# Mutating a nanobody against a STY0301 family protein

The nanobody covered a stretch of target loop and the neighbouring strands, a surface mixing charged side chains with hydrophobic ones. All structures and binding effects here were computed, so they may be mistaken.

Target: MKTFLFCAFLLALSTGCAAMQPIDCPATLAVTSAASPPGDWQVVTPTGTRSLDRVGFYSGPPSEQVSLAPDSTVEGGGKSLDVWTFSPSTDEPLWVACFYVGTTLFIAKPMPHGMKRCSVNYATTRSGSRLRLAEAHCQ

Starting nanobody: QVQLQESGGGLVQAGGSLRLSCAASGNTYSIDTMGWYRQAPGKEREFVAGIGIVGTKYADSVKGRFTISRDNAKNTVYLQMNSLKPEDTAVYYCAADVRAESRWYWGQGTQVTVSS

A model of the two together, with the target as the first chain:
Amino acid sequence: MKTFLFCAFLLALSTGCAAMQPIDCPATLAVTSAASPPGDWQVVTPTGTRSLDRVGFYSGPPSEQVSLAPDSTVEGGGKSLDVWTFSPSTDEPLWVACFYVGTTLFIAKPMPHGMKRCSVNYATTRSGSRLRLAEAHCQ
Amino acid sequence: QVQLQESGGGLVQAGGSLRLSCAASGNTYSIDTMGWYRQAPGKEREFVAGIGIVGTKYADSVKGRFTISRDNAKNTVYLQMNSLKPEDTAVYYCAADVRAESRWYWGQGTQVTVSS
Repeated sequence: MKTFLFCAFLLALSTGCAAMQPIDCPATLAVTSAASPPGDWQVVTPTGTRSLDRVGFYSGPPSEQVSLAPDSTVEGGGKSLDVWTFSPSTDEPLWVACFYVGTTLFIAKPMPHGMKRCSVNYATTRSGSRLRLAEAHCQ
Repeated sequence: QVQLQESGGGLVQAGGSLRLSCAASGNTYSIDTMGWYRQAPGKEREFVAGIGIVGTKYADSVKGRFTISRDNAKNTVYLQMNSLKPEDTAVYYCAADVRAESRWYWGQGTQVTVSS
């Protein structure tokens, strides 16, 4: 297990130390697609899995709610970091959304209550374009 | 790249109305969600309203008073703000989620000031 508690107490009083939790978006997703083409056009459906390429957050179920912009984005050193800060007093659970290469489909589920801060880090090209998700955590 | 331009801010008395517009230009074909955020002096930026492909959402503090709508042909989102209160005073920012770039874009903001 790579998830870690960097609390320095040998006496294990770490219950007051907020641990960073990895976001549990699946690294890959099996995707199927369908279309209703006109006339004599035929559907060709590639098979395979899609790699995780983005993590975002919704104000509730995505069927009724919208994605939320990060509070800040920090660029530099071949990295791009999005940060969300959430109010711990809301009754409405946040939903994590996981997005995958080459498809507009995404998966989402409610997060535990009381998450205050999430960050998502990406590796970038020399021009600043996001290439791949590097890590994502909440606390 | 996407550029967002807000308009429609200004000074209004409590109980009044304003309509904000945000026009998107550039590579707009991959915009999924557009929304409005606001920031009052000394406070963190907060969500106001959003409109996606499948739904809309309002912050509780504006629900029933504000209406978001979208004209996809013009790549423009609107915020109709009715029954304005002094606590609605803030800079209002338009934001767009650009799926092809995995990135949010922001407008420069427009000031809304509600006097009592």

Numbering runs sequentially along each chain, without an antibody scheme. Every mutation was in the binder, and the parent sequence means the best design up to that point.

## Mutant 1

The binder bearing leucine in place of Thr33, tyrosine in place of Arg103 and aspartate in place of Trp104 was predicted to engage the target far less tightly than the parent sequence. No reliable pose emerged. Trp104 had rested against target Ser67 to Pro70, and Arg103 had formed a salt bridge with target Glu75, so the mutations probably sacrificed both nonpolar burial and charge pairing.

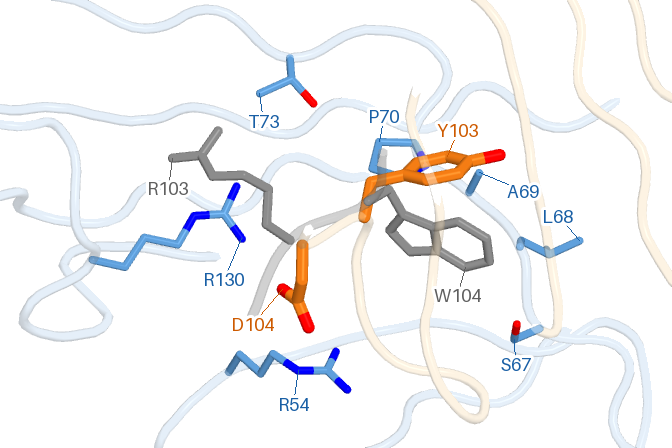
Aspartate for Trp104 and tyrosine for Arg103 near target Ser67 to Pro70 and Arg130, with old side chains gray, new ones orange and target residues blue. Each close-up shows one of several predicted models, with close polar atoms joined by dashes; the description keeps to bonds found in a majority of the models.

## Mutant 2

There was reason to expect that aspartate in place of Gly55, glutamate in place of Asp97 and lysine in place of Arg99 made binding weaker. Glu97 kept the salt bridge to target Arg54, while Lys99 traded a hydrogen bond to the target's Thr103 backbone for one to its Tyr58. Asp55 lay against target Glu64, perhaps an unfavorable meeting of acids.

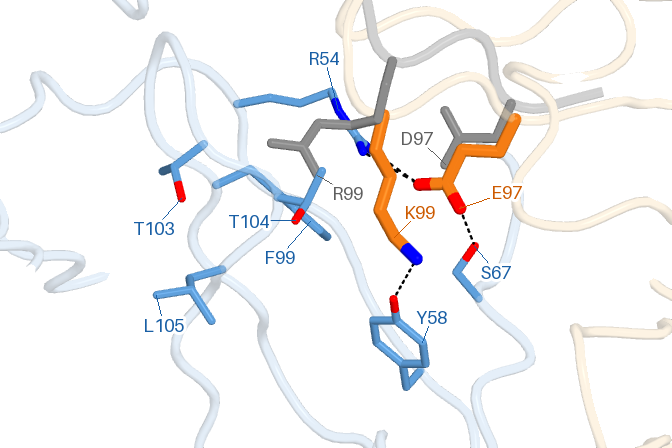
Lysine for Arg99 and glutamate for Asp97, with target Arg54, Tyr58 and Phe99.

## Mutant 3

With isoleucine in place of Thr33, asparagine in place of Arg99 and phenylalanine in place of Ser102, predicted affinity rose sharply, making this the parent sequence. Ile33 exchanged a hydrogen bond to target Ser67 for packing against Val66 and Ser67. Asn99 hydrogen-bonded to target Arg54, where arginine had brought like charges together. Phe102 extended serine's contacts to target Asp53 and Tyr122. Added burial plausibly helped, though no mutation was tested alone.

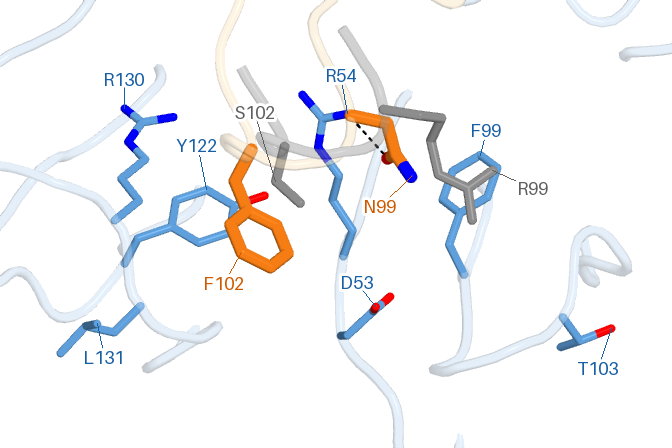
Phenylalanine for Ser102 and asparagine for Arg99, with target Asp53, Arg54, Tyr122 and Arg130.

## Mutant 4

My guess from the modelling was that glutamate in place of Gly50, valine in place of Gly55 and glutamine in place of Thr56 greatly weakened binding. The complex could not be placed with confidence. All three original CDR2 residues had only grazed target Val66, so lost contacts explained little; crowding or a distorted loop was possible.

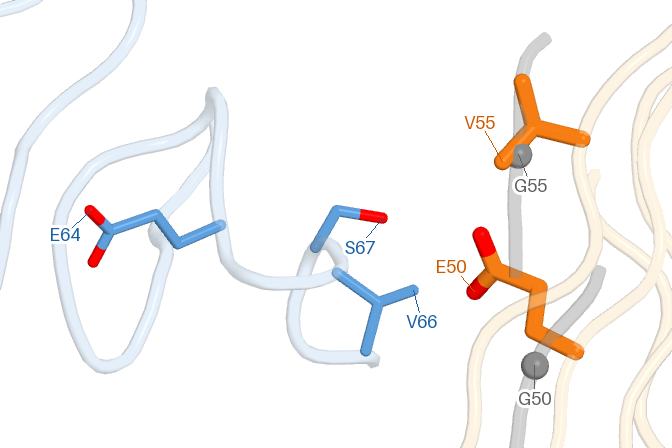
Glutamate for Gly50 and valine for Gly55, near target Glu64, Val66 and Ser67.

## Mutant 5

With valine in place of Lys57, tyrosine in place of Asn99 and valine in place of Trp104, predicted binding was much weaker than for the parent sequence. No dependable pose was found. Lys57 had paired with target Glu92 and hydrogen-bonded to the Ser59 backbone. Valine could do neither, and presumably could not replace the broad ring of Trp104 either.

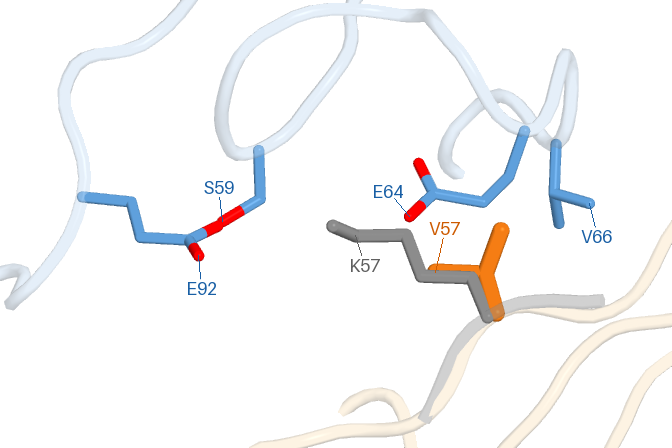
Valine for Lys57, laid onto the earlier design's pose, with target Ser59, Glu64, Val66 and Glu92.

## Mutant 6

The mutant with valine in place of Ile33, aspartate in place of Gly50 and glutamine in place of Gly55 fell far short of the parent sequence in predicted binding. Its placement was uncertain. Shortening Ile33 may have loosened contact with target Val66, while replacing the glycines may have overfilled the space nearby.

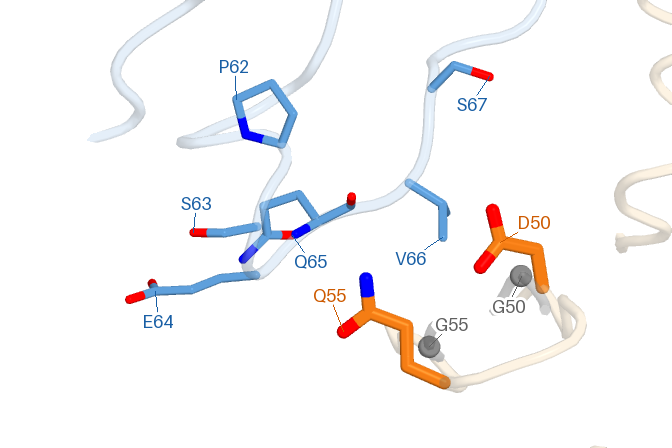
Glutamine for Gly55 and aspartate for Gly50, beside target Pro62 to Ser67.

## Mutant 7

The binder carrying asparagine in place of Gly50, leucine in place of Ile51 and leucine in place of Arg103 was predicted to hold the target far less tightly. It gave no trustworthy pose. Leucine could not reproduce Arg103's bonds to target Glu75, Ser80 and the Gly128 backbone, although the CDR2 mutations may also have contributed.

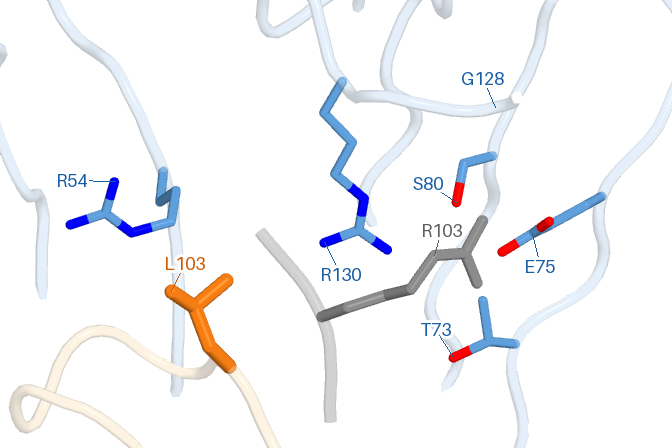
Leucine for Arg103, with target Glu75, Ser80, Gly128 and Arg130.

## Mutant 8

There were computational grounds to expect that serine in place of Gly52, glycine in place of Val54 and arginine in place of Asn99 strengthened binding, and this became the parent sequence. Ser52 added hydrogen bonds to the target backbone at Glu64 and Gln65, while Gly54 gave up valine's packing against Gln65.

The restored Arg99 now formed a salt bridge with target Asp53, lay against Phe99 and bonded to the backbone of Tyr100 and Thr103. In the starting design it had sat near target Arg54, so its value may have depended on its surroundings.

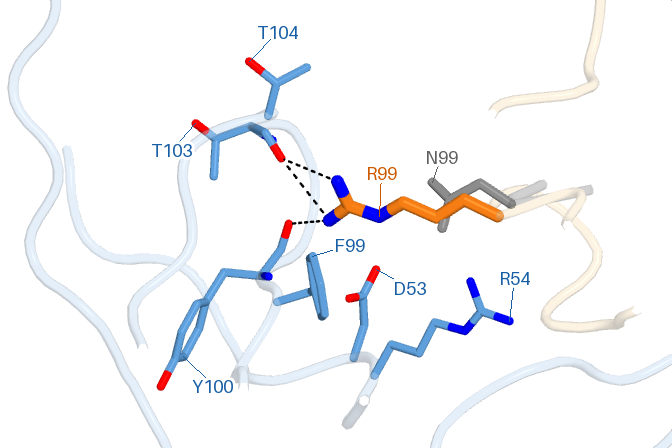
Arginine for Asn99, with target Asp53, Arg54, Phe99, Tyr100 and Thr103.

## Mutant 9

For the mutant with threonine in place of Ile51, proline in place of Phe102 and valine in place of Arg103, predicted affinity fell steeply. No convincing complex emerged. Proline lacked both phenylalanine's aromatic ring and a backbone NH, possibly disrupting the backbone bond to target Arg130. Valine could not pair with target Glu75.

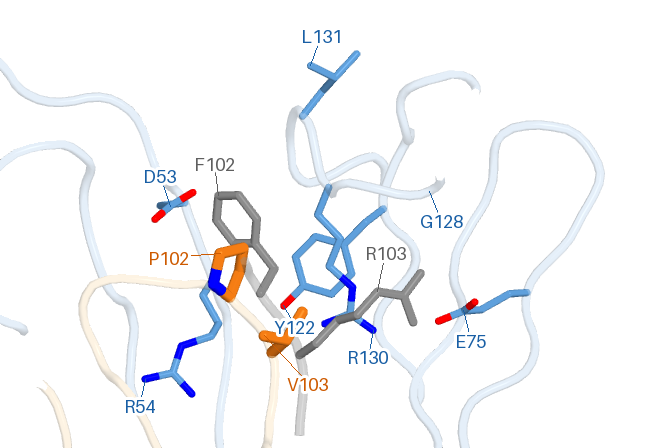
Proline for Phe102 and valine for Arg103, with target Glu75, Tyr122 and Arg130.

## Mutant 10

My reading of the prediction was that tyrosine in place of Asp97, tyrosine in place of Glu101 and leucine in place of Phe102 weakened binding greatly. Tyr97 hydrogen-bonded to target Arg54 but lost the salt bridge, and position 101 remained peripheral. Leu102 still touched target Tyr122 and Arg130 but missed Asp53, Arg54 and Leu131, suggesting that hydrophobicity alone could not substitute for the ring.

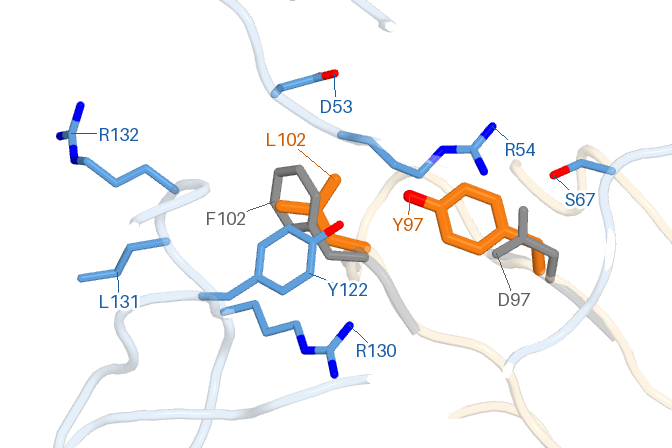
Leucine for Phe102 and tyrosine for Asp97, with target Asp53, Arg54, Tyr122 and Arg130.

## Mutant 11

With histidine in place of Gly54, asparagine in place of Lys57 and glutamine in place of Arg103, modelled binding was far weaker than for the parent sequence. The pose was unreliable. The neutral amides could offer hydrogen bonds, but not the positive charges that had complemented target Glu92 and Glu75, a likely cost.

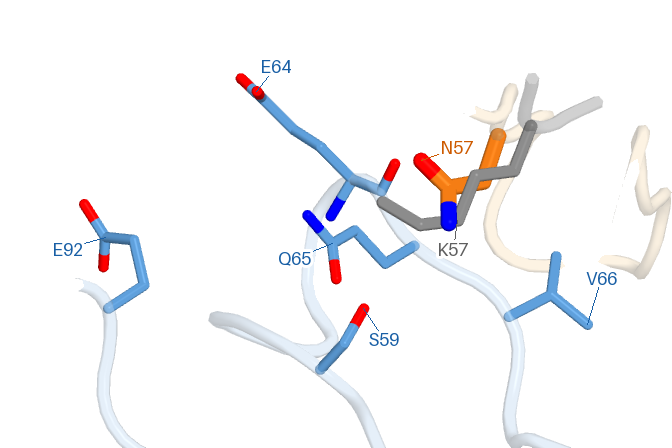
Asparagine for Lys57, with target Ser59, Glu64, Val66 and Glu92.

## Mutant 12

The mutant with tyrosine in place of Ile33, arginine in place of Gly50 and asparagine in place of Arg103 was predicted to underperform the parent sequence by a wide margin. No pose was credible. The bulkier residues may have crowded target Val66, and asparagine lacked the charge to pair with target Glu75.

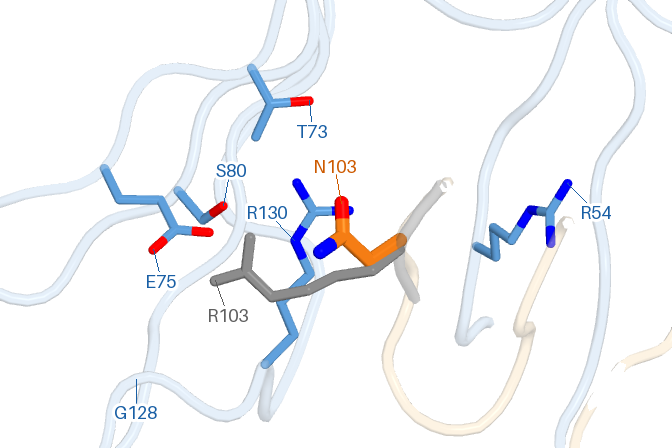
Asparagine for Arg103, with target Glu75, Gly128 and Arg130.

## Mutant 13

The binder bearing tyrosine in place of Gly55, serine in place of Ala100 and alanine in place of Phe102 was predicted to engage the target much less tightly. Tyr55 gained contact with target Glu64 and Gln65, and position 100 had no lasting partner either way. Ala102 kept the backbone bond to target Arg130 but packed only against Arg54, probably leaving too much surface uncovered.

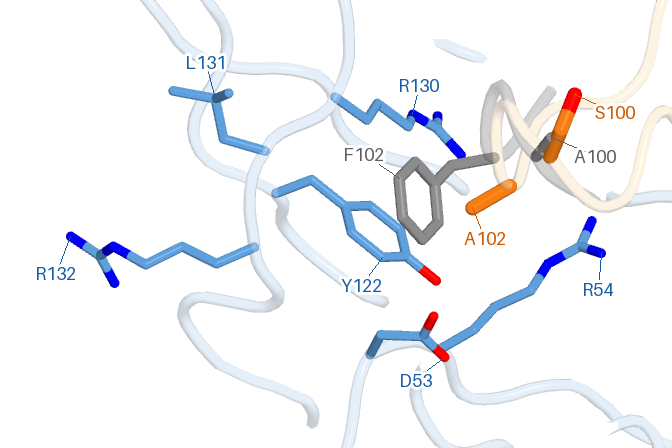
Alanine for Phe102 and serine for Ala100, with target Arg54, Tyr122, Arg130 and Leu131.

## Mutant 14

Aspartate in place of Gly50, serine in place of Arg99 and lysine in place of Arg103 were expected to make binding far weaker. The nanobody found no well-defined position. Serine could not replace the salt bridge to target Asp53. Lysine preserved the charge at 103, but its accompanying mutations obscured whether that sufficed.

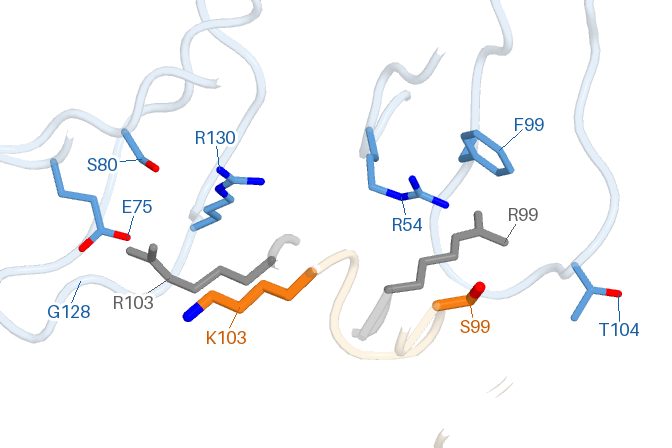
Lysine for Arg103 and serine for Arg99, with target Glu75, Phe99 and Arg130.

## Mutant 15

With tyrosine in place of Gly55, serine in place of Ala100 and serine in place of Phe102, predicted affinity dropped far below that of the parent sequence. Tyr55 hydrogen-bonded to target Gln65, but Ser102, like alanine, lost the packing against target Tyr122 and Leu131. As in mutant 13, binder Ser52 also lost its bond to target Glu64, so the missing ring may not have been the only cause.

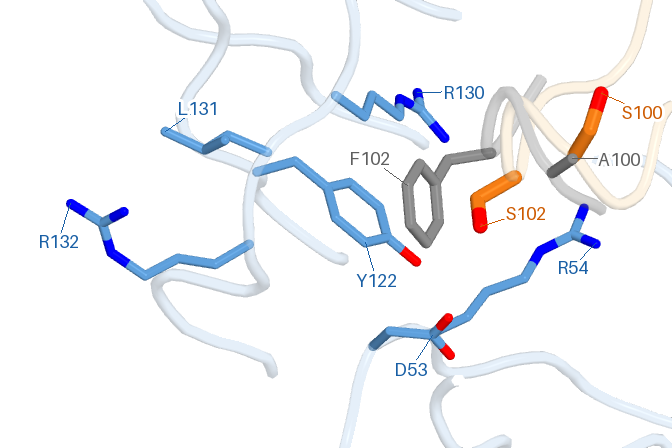
Serine for Phe102 and for Ala100, with target Arg54, Tyr122, Arg130 and Leu131.

## What the target wants from a binder

Mutant 8 was the best design, with far stronger predicted binding than the start and a confidently modelled interface. It carried Ile33, Ser52, Gly54 and Phe102, with position 99 back to arginine.

Final nanobody: QVQLQESGGGLVQAGGSLRLSCAASGNTYSIDIMGWYRQAPGKEREFVAGISIGGTKYADSVKGRFTISRDNAKNTVYLQMNSLKPEDTAVYYCAADVRAEFRWYWGQGTQVTVSS

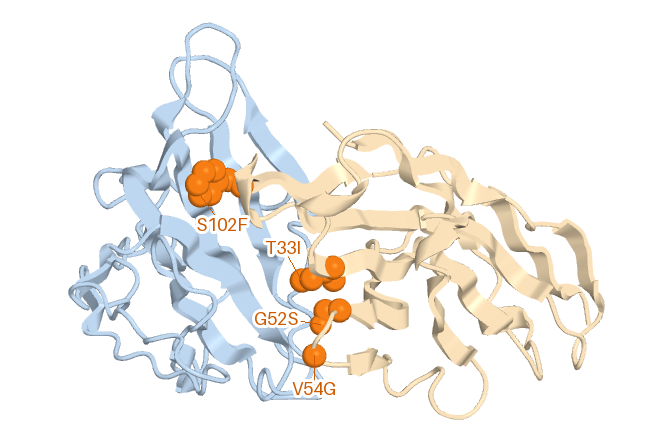
The final complex, target pale blue and binder pale orange, with side chains that differ from the start as orange spheres.

The predictions favored an aromatic ring at binder position 102, spread across target Arg54, Tyr122, Arg130 and Leu131. Along the target's Glu64 to Pro70 loop, they favored hydrophobic contact from binder Ile33 and Trp104, supported by framework Tyr37, Phe47 and Trp106, plus a small hydrogen-bonding side chain at 52.

They also favored matched charges: binder Lys57 with target Glu92, Asp97 with Arg54, Arg103 with Glu75 and, in the final setting, Arg99 with Asp53.

The mutations to avoid appeared to be adding a side chain at binder Gly50 or Gly55, shrinking Phe102 or Trp104, and replacing Lys57 or Arg103. Since each came with other mutations, these preferences remained inferences.